# Reshaping a minibinder for a Tupanvirus putative orfan

The target is a putative orfan protein from Tupanvirus, possibly a single domain of it.

Target sequence: MMHFENLSEEEIIENRDKICFSHLLNNRKLSVPTLEKLLGYINLKQTLITQDLTPEFVVNFVLNEEYQEEDDEKTITIDLILQHQKFCRDDILKLYNNN

Starting binder sequence: MSELSEEYRRVAERLREAKPPAYARIRGEAFYAFEQGVPIEEVEELIAELIERLVPGMPEEDARALVQHFALEFLEAAAQQ

The structures and binding effects here are model predictions, and experiments might show something different.

## Design 1: P21->G/E35->K/Q36->D

The P21->G/E35->K/Q36->D variant was built from the starting binder, our first baseline, and was predicted to be by far the weaker binder. All three positions sit in the binder's second helix. P21 had rested against target G40 and Y41, while E35 only grazed target M1 and M2, and Q36 had no lasting contact.

The variant could not be placed reliably on the target. Glycine removes the ring that lay against Y41 and makes the backbone more flexible, a plausible cost, but the two charge changes could also have contributed.

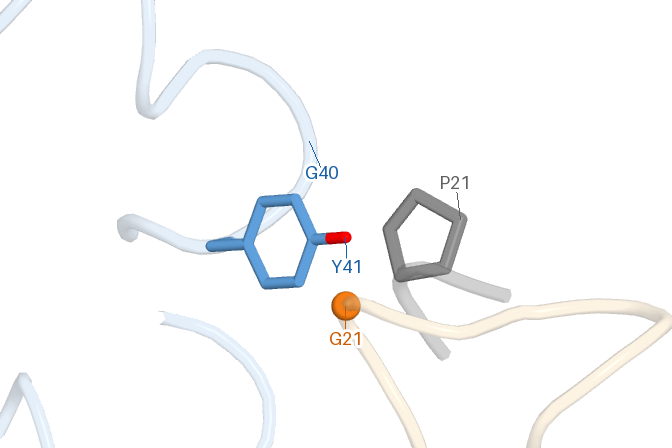
P21->G beside target G40 and Y41, with the old side chain in gray, the new one in orange and target residues in blue. The close-ups each come from a single predicted structure, whose polar contacts are dashed; the description keeps to bonds found in a majority of the models.

## Design 2: A24->Y/F31->Y

For A24->Y/F31->Y, predicted binding was sharply down, and no dependable complex emerged. Binder A24, in helix 2, had tucked its methyl group against target D17 and Y41. F31, further along the helix, had no regular contact with the target.

Tyrosine adds only a hydroxyl at position 31 but a whole aromatic ring at position 24. That made crowding at 24 the likelier explanation, though this pair could not separate the two.

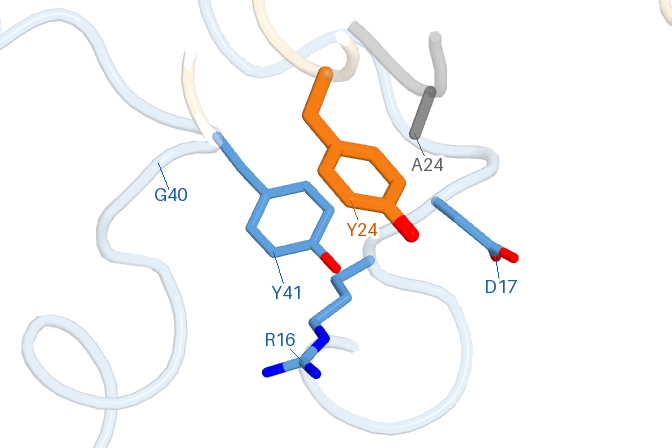
A24->Y with target R16, D17, G40 and Y41.

## Design 3: F31->M

Against the baseline, the F31->M variant roughly tied on predicted affinity. Neither the aromatic ring nor the flexible methionine engaged the target consistently, so this binder position seemed to have some latitude among hydrophobic residues. Elsewhere, binder R53 stopped packing against target E70, with no evident penalty. The baseline kept F31.

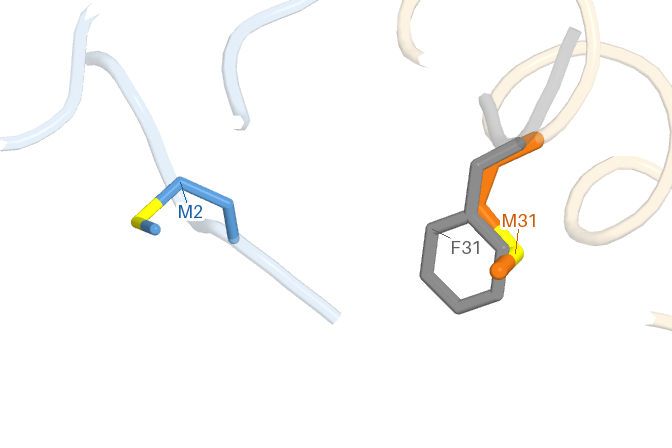
F31->M with target M2.

## Design 4: A24->Y

With A24->Y alone, the binder's hold on the target was expected to loosen greatly. Alanine's snug contact with target D17 and Y41 gave way to a complex with no trustworthy arrangement.

This replacement was therefore enough to produce a loss like that of design 2. The likely reason is space: where a methyl group already reaches the target, a large ring is hard to accommodate without shifting the helix.

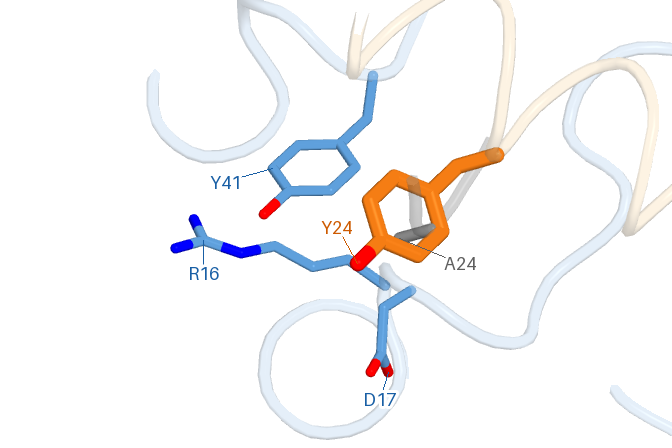
A24->Y with target R16, D17 and Y41.

## Design 5: Y32->D

What Y32->D did to predicted binding was weaken it severely, leaving the binder without a credible position on the target. Y32, on binder helix 2, had lain against target C20 and H23 and formed a hydrogen bond with H23.

Tyrosine offers a broad surface for packing and a polar group at its tip. Aspartate can accept hydrogen bonds, but it is short and charged, and probably could neither cover the same surface nor reach the histidine.

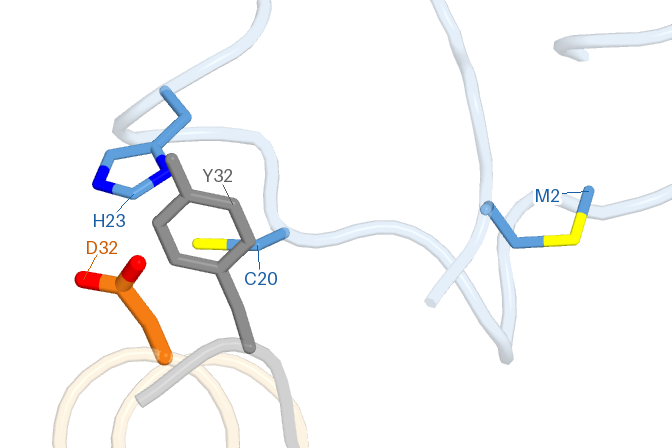
Y32->D with target M2, C20 and H23.

## Design 6: E44->R/P56->K

Built from the baseline, the E44->R/P56->K variant came out as the stronger binder in the prediction. Position 44, in binder helix 3, stayed clear of the target as either residue. At position 56, in a binder loop, proline had made no regular contact, whereas lysine just reached target D71. Binder R53 lost its packing against target E70 but kept the salt bridge.

Both replacements make the binder more positive, which may suit the acidic target pair E70 and D71. The new contact was faint, however, and neither replacement was tested alone. Both went into the new baseline.

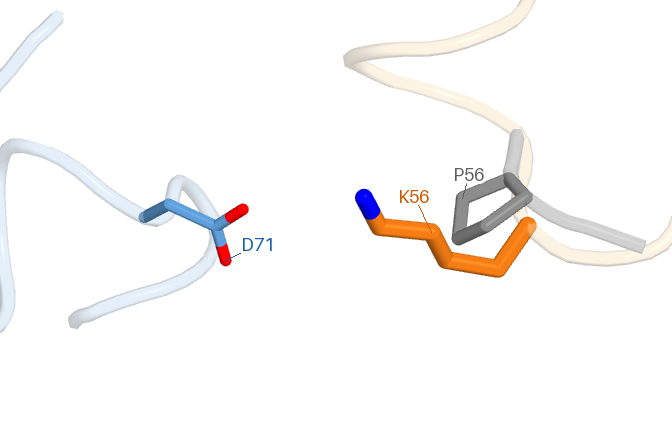
P56->K with target D71.

## Design 7: A24->R/G28->V

The prediction for A24->R/G28->V was that binding went steeply down, with no reliable complex. These binder positions are a turn apart on helix 2. A24 had met target D17 and Y41, and G28 had brushed target I19 and C20.

Arginine might look like a natural partner for D17, but it brings bulk to a spot where tyrosine had already fared badly. Valine adds a branched side chain close to the target's loop and is not especially fond of helices. Either could have disturbed the fit.

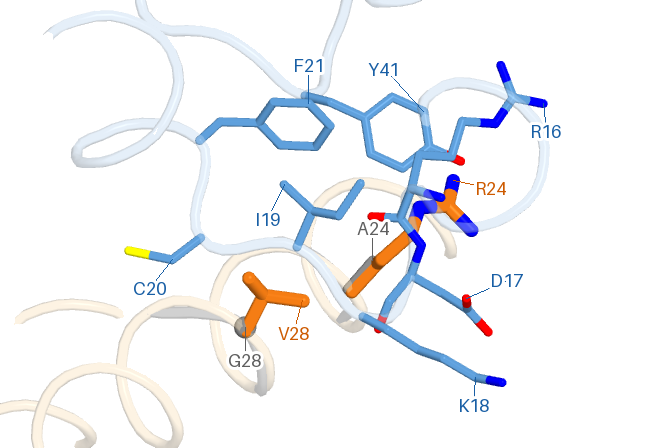
A24->R/G28->V laid onto the earlier design's pose, with target R16, D17 through F21, and Y41.

## Design 8: V11->A/P21->R/K56->N

The V11->A/P21->R/K56->N variant lost heavily to the baseline on predicted affinity, and its placement on the target was uncertain. Binder V11, in helix 1, had not been an interface residue. P21 had packed against target G40 and Y41, and K56 had lightly touched target D71.

Asparagine gives up the reach and charge of lysine, arginine puts a long side chain where a compact ring had been, and alanine could loosen the binder's own packing. The blame could not be assigned to any one of them.

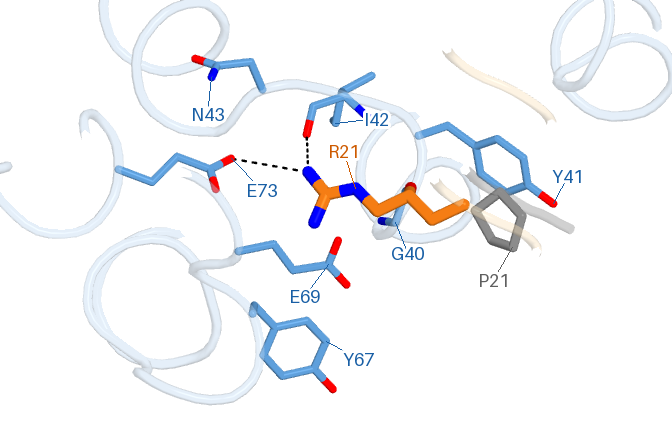
P21->R with target G40 through N43, Y67, E69 and E73.

## Design 9: R25->T/R53->H/L54->I

Once R25->T/R53->H/L54->I was in place, the binder's grip was predicted to slacken drastically. All three original residues had converged on target E70. Binder R25, from helix 2, formed a salt bridge with it while packing against target Y41. From helix 3, R53 formed another salt bridge and L54 lay against the glutamate.

No convincing complex remained. Threonine is short and neutral, and histidine is usually uncharged, so the loss of positive partners for E70 is a reasonable explanation. Isoleucine's different branching may have added to it.

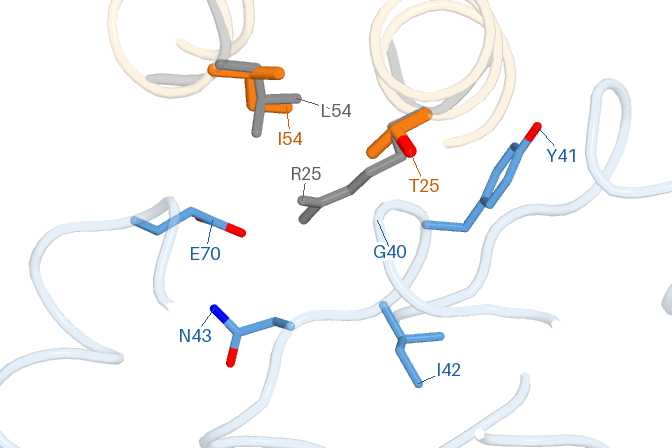
R25->T and L54->I laid onto the earlier design's pose, with target G40 through N43 and E70.

## Design 10: E29->L/K56->Y

The computed effect of E29->L/K56->Y was to weaken binding greatly, to the point that no bound arrangement could be trusted. Binder E29, in helix 2, had packed against target C20 and S22 and made hydrogen bonds to both the side chain and the backbone of S22.

That serine lies near the start of a target helix, where exposed backbone NH groups tend to welcome a carboxylate. Leucine's side chain cannot accept their hydrogen bonds. Tyrosine at binder position 56 also removed the positive charge near target D71, so the loss may have had two sources.

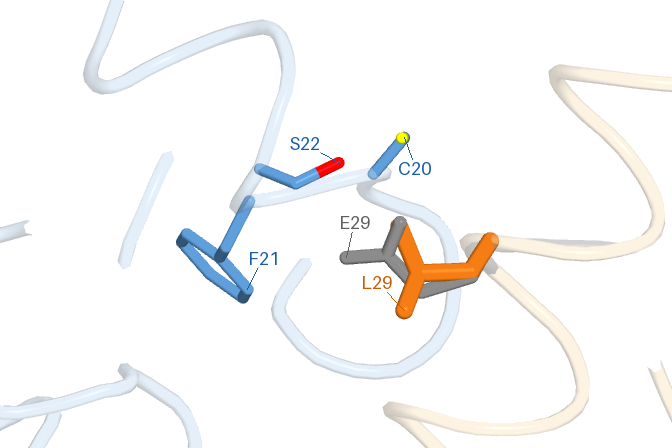
E29->L laid onto the earlier design's pose, with target C20, F21 and S22.

## Design 11: P21->Y

Made from the baseline, the P21->Y variant was modelled as the weaker binder. Locally it looked attractive. Tyrosine kept proline's contacts with target G40 and Y41, extended to I42, E69 and E70, and formed a hydrogen bond with E70. Binder R16 also gained a salt bridge with target D17.

The costs appeared along helix 2. Binder R25 no longer packed against target Y41, E29 lost its hydrogen bond to the backbone of target S22, and Y32 came away from target F4. The ring may have nudged the helix out of its preferred position, trading valuable contacts for lesser ones. The baseline kept P21.

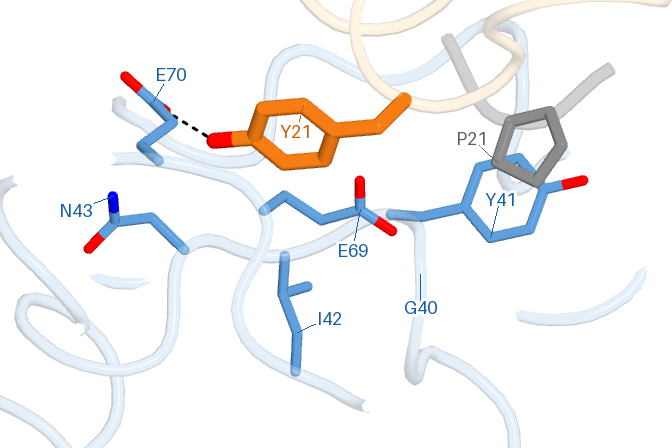
P21->Y with target G40 through N43, E69 and E70.

## Design 12: G28->A

For G28->A, the call was that predicted binding went strongly up. Glycine at this binder position had only skimmed target I19 and C20, whereas alanine packed against target K18 and I19. Binder Y32 lost its contact with target F4, but that did not outweigh the gain.

A methyl group appears to have been enough to fill a small gap between helix 2 and the target's loop. Alanine also favors a helix much more than glycine does, which may have steadied the binding surface. A28 joined the baseline.

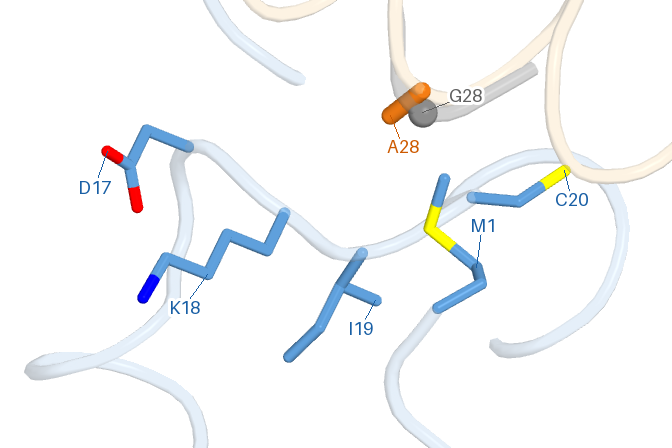
G28->A with target M1 and D17 through C20.

## Design 13: A24->Y/A28->G

Set against the new baseline, the A24->Y/A28->G variant lost by a wide margin on predicted affinity. Binder position 28 went from packing against target K18 and I19 back to grazing I19 and C20. At position 24, tyrosine kept the contact with target D17 but not with Y41. A new hydrogen bond from binder E29 to the backbone of target F21 did not make up the difference.

Unlike the earlier Y24 variants, this one had a defined bound arrangement, so the ring could be accommodated in some settings. The two replacements' shares of the loss remained unresolved, and neither was kept.

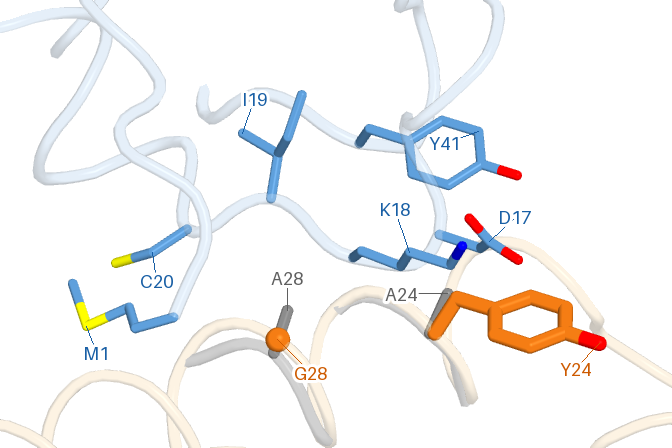
A24->Y/A28->G with target M1, D17 through C20, and Y41.

## Design 14: R16->L/P21->K/L72->E

With R16->L/P21->K/L72->E present, the binder's hold was expected to tighten. Binder positions 16, in helix 1, and 72, in helix 4, had no sustained target contact before or after. K21 preserved the packing against target G40 and Y41 and added a hydrogen bond to the backbone of target L39.

Further along helix 2, E29 gained a hydrogen bond to the backbone of target F21 and Y32 recovered its contact with target F4, although A24 lost touch with target Y41. Lysine's slender chain can lie along a surface while its amine reaches a backbone carbonyl, making it a plausible contributor. Still, it was not tested alone, and the similarly charged arginine had been part of a poor combination in design 8. All three replacements entered the baseline.

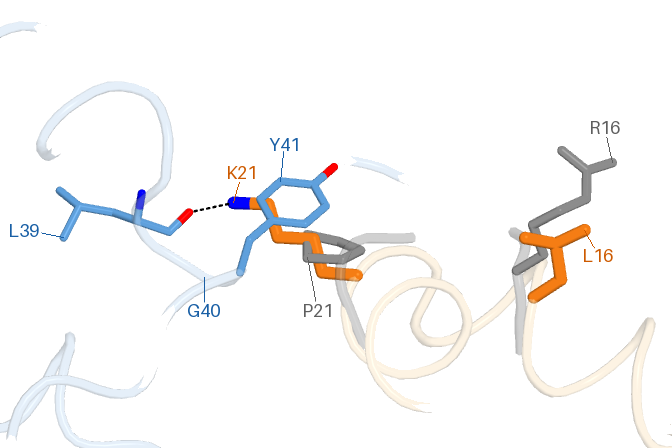
P21->K and R16->L, with target L39, G40 and Y41.

## Design 15: Y32->I

What Y32->I did to binding, in the prediction, was weaken it profoundly. Binder Y32 had been packing against target F4, C20 and H23, with a hydrogen bond to H23. With isoleucine there, the complex could no longer be modelled with any certainty.

Both a charged and a hydrophobic substitute had now fared badly. The site seems to call for tyrosine's reach, flat ring or hydroxyl, though these designs did not show which mattered most.

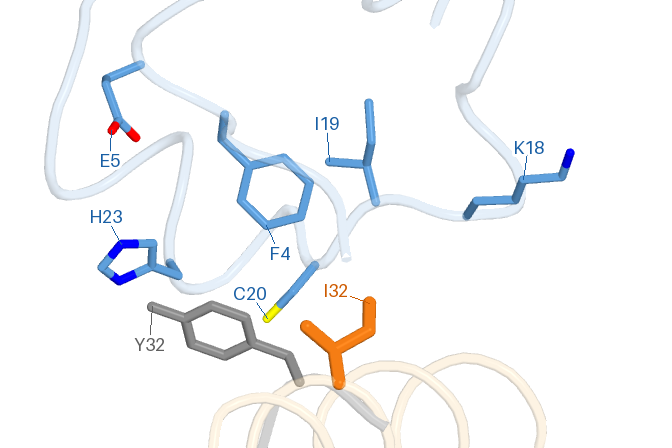
Y32->I with target F4, E5, K18 through C20, and H23.

## Design 16: A28->F/E29->K

The A28->F/E29->K variant, built on the baseline, was predicted to be much the weaker binder and had no reliable placement. Binder A28 had fitted against target K18 and I19. E29 had packed against target C20 and S22, with hydrogen bonds to the S22 side chain and the backbone of F21 and S22.

Phenylalanine is probably too large for a gap that suited a methyl group. Lysine presents a positive hydrogen-bond donor where the target had engaged a negative acceptor. Either change might have been enough.

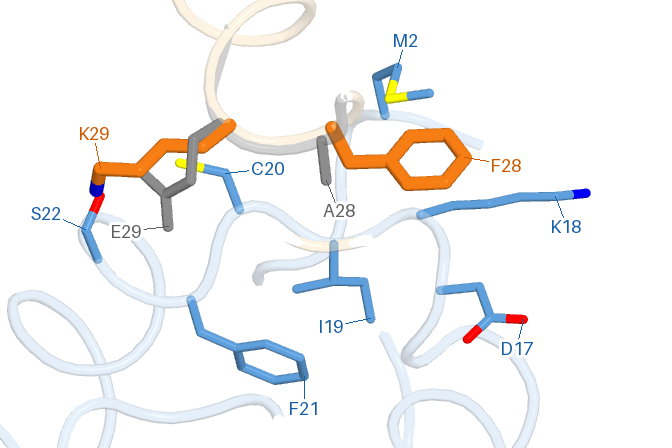
A28->F/E29->K laid onto the earlier design's pose, with target M2 and D17 through S22.

## Design 17: F31->Y/Y32->I/K56->R

For F31->Y/Y32->I/K56->R, computed binding was far down, and the bound arrangement was again unresolved. Binder F31 had no regular target contact, Y32 had engaged target F4, C20 and H23, and K56 by now formed a salt bridge with target D71.

Y32->I had caused a large predicted loss on its own, so it could account for this one. The other replacements did not rescue it, and little could be learned about whether arginine can stand in for K56.

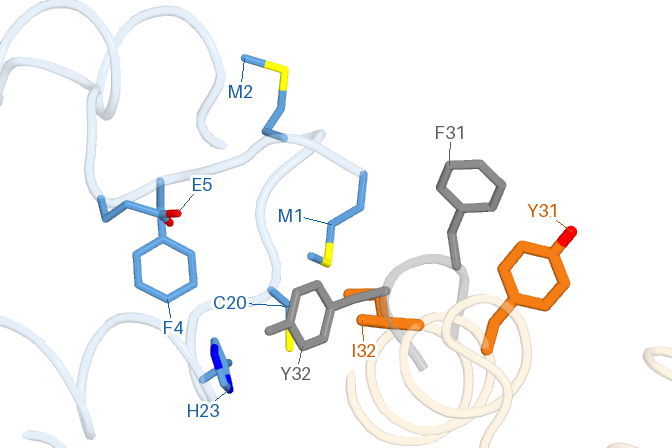
F31->Y and Y32->I with target M1, M2, F4, E5, C20 and H23.

## Design 18: A28->G

Against the baseline, the A28->G variant lost badly on predicted affinity. The binder's packing against target K18 and I19 shrank to a glancing touch on I19 and C20, and binder E29 stopped packing against C20. Binder A24 regained target Y41 and E35 settled against target M1, but these did not compensate.

This reversal mirrored design 12 in a different sequence background, reinforcing the case for the methyl group at position 28. The baseline kept A28.

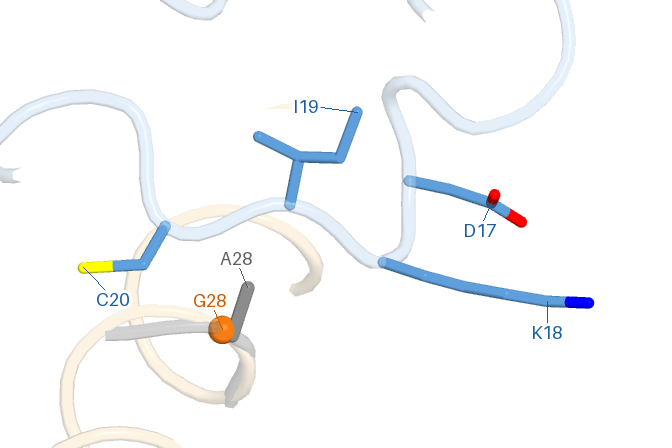
A28->G with target D17, K18, I19 and C20.

## What the predictions favor

The best design overall was design 14, which carried R16->L/P21->K/G28->A/E44->R/P56->K/L72->E relative to the start. It was predicted to bind far better than the starting binder, with a confidently modelled interface.

Final binder sequence: MSELSEEYRRVAERLLEAKPKAYARIRAEAFYAFEQGVPIEEVRELIAELIERLVKGMPEEDARALVQHFAEEFLEAAAQQ

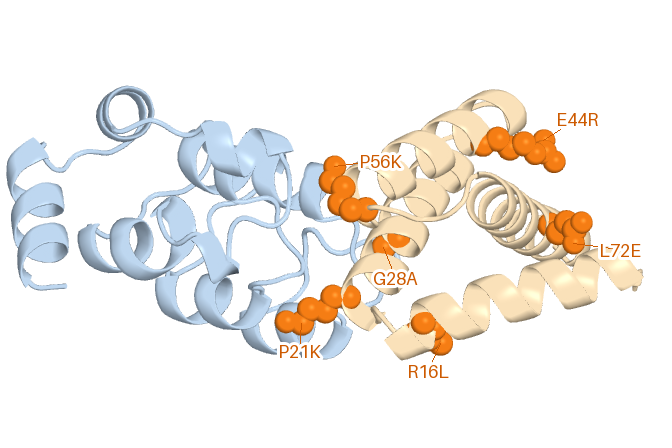
The whole final complex, with the target in pale blue, the binder in pale orange and the side chains that differ from the start as orange spheres.

The predictions favor a binder whose second helix lies close to the target, with small side chains in the middle. Alanine at binder position 24 meets target D17, and alanine at 28 fits against target K18 and I19. Glycine at 28 appears to leave too little, while every design with something larger than alanine at either position fared poorly.

Around these, the favored side chains make specific polar contacts. Binder Y32 covers target F4, C20 and H23 and bonds to the histidine, and neither aspartate nor isoleucine substitutes for it. E29 supplies an acceptor for target S22 and the nearby backbone. Position 21 needs to rest against target G40 and Y41, as proline and lysine both do, with lysine also reaching the backbone of L39.

On the target's acidic side, the predictions favor positive charge: binder R25 and R53 pair with target E70, supported by L54, and K56 pairs with D71. R25 also packs against target Y41 and bonds to its backbone. The evidence for these residues, and for K21 and E29, comes from combined replacements and is less direct than that for A24, A28 and Y32. The things to avoid are crowding the two alanine positions, stripping away the polar partners, and adding a bulky residue such as Y21 whose new contacts come at the expense of the rest of the helix.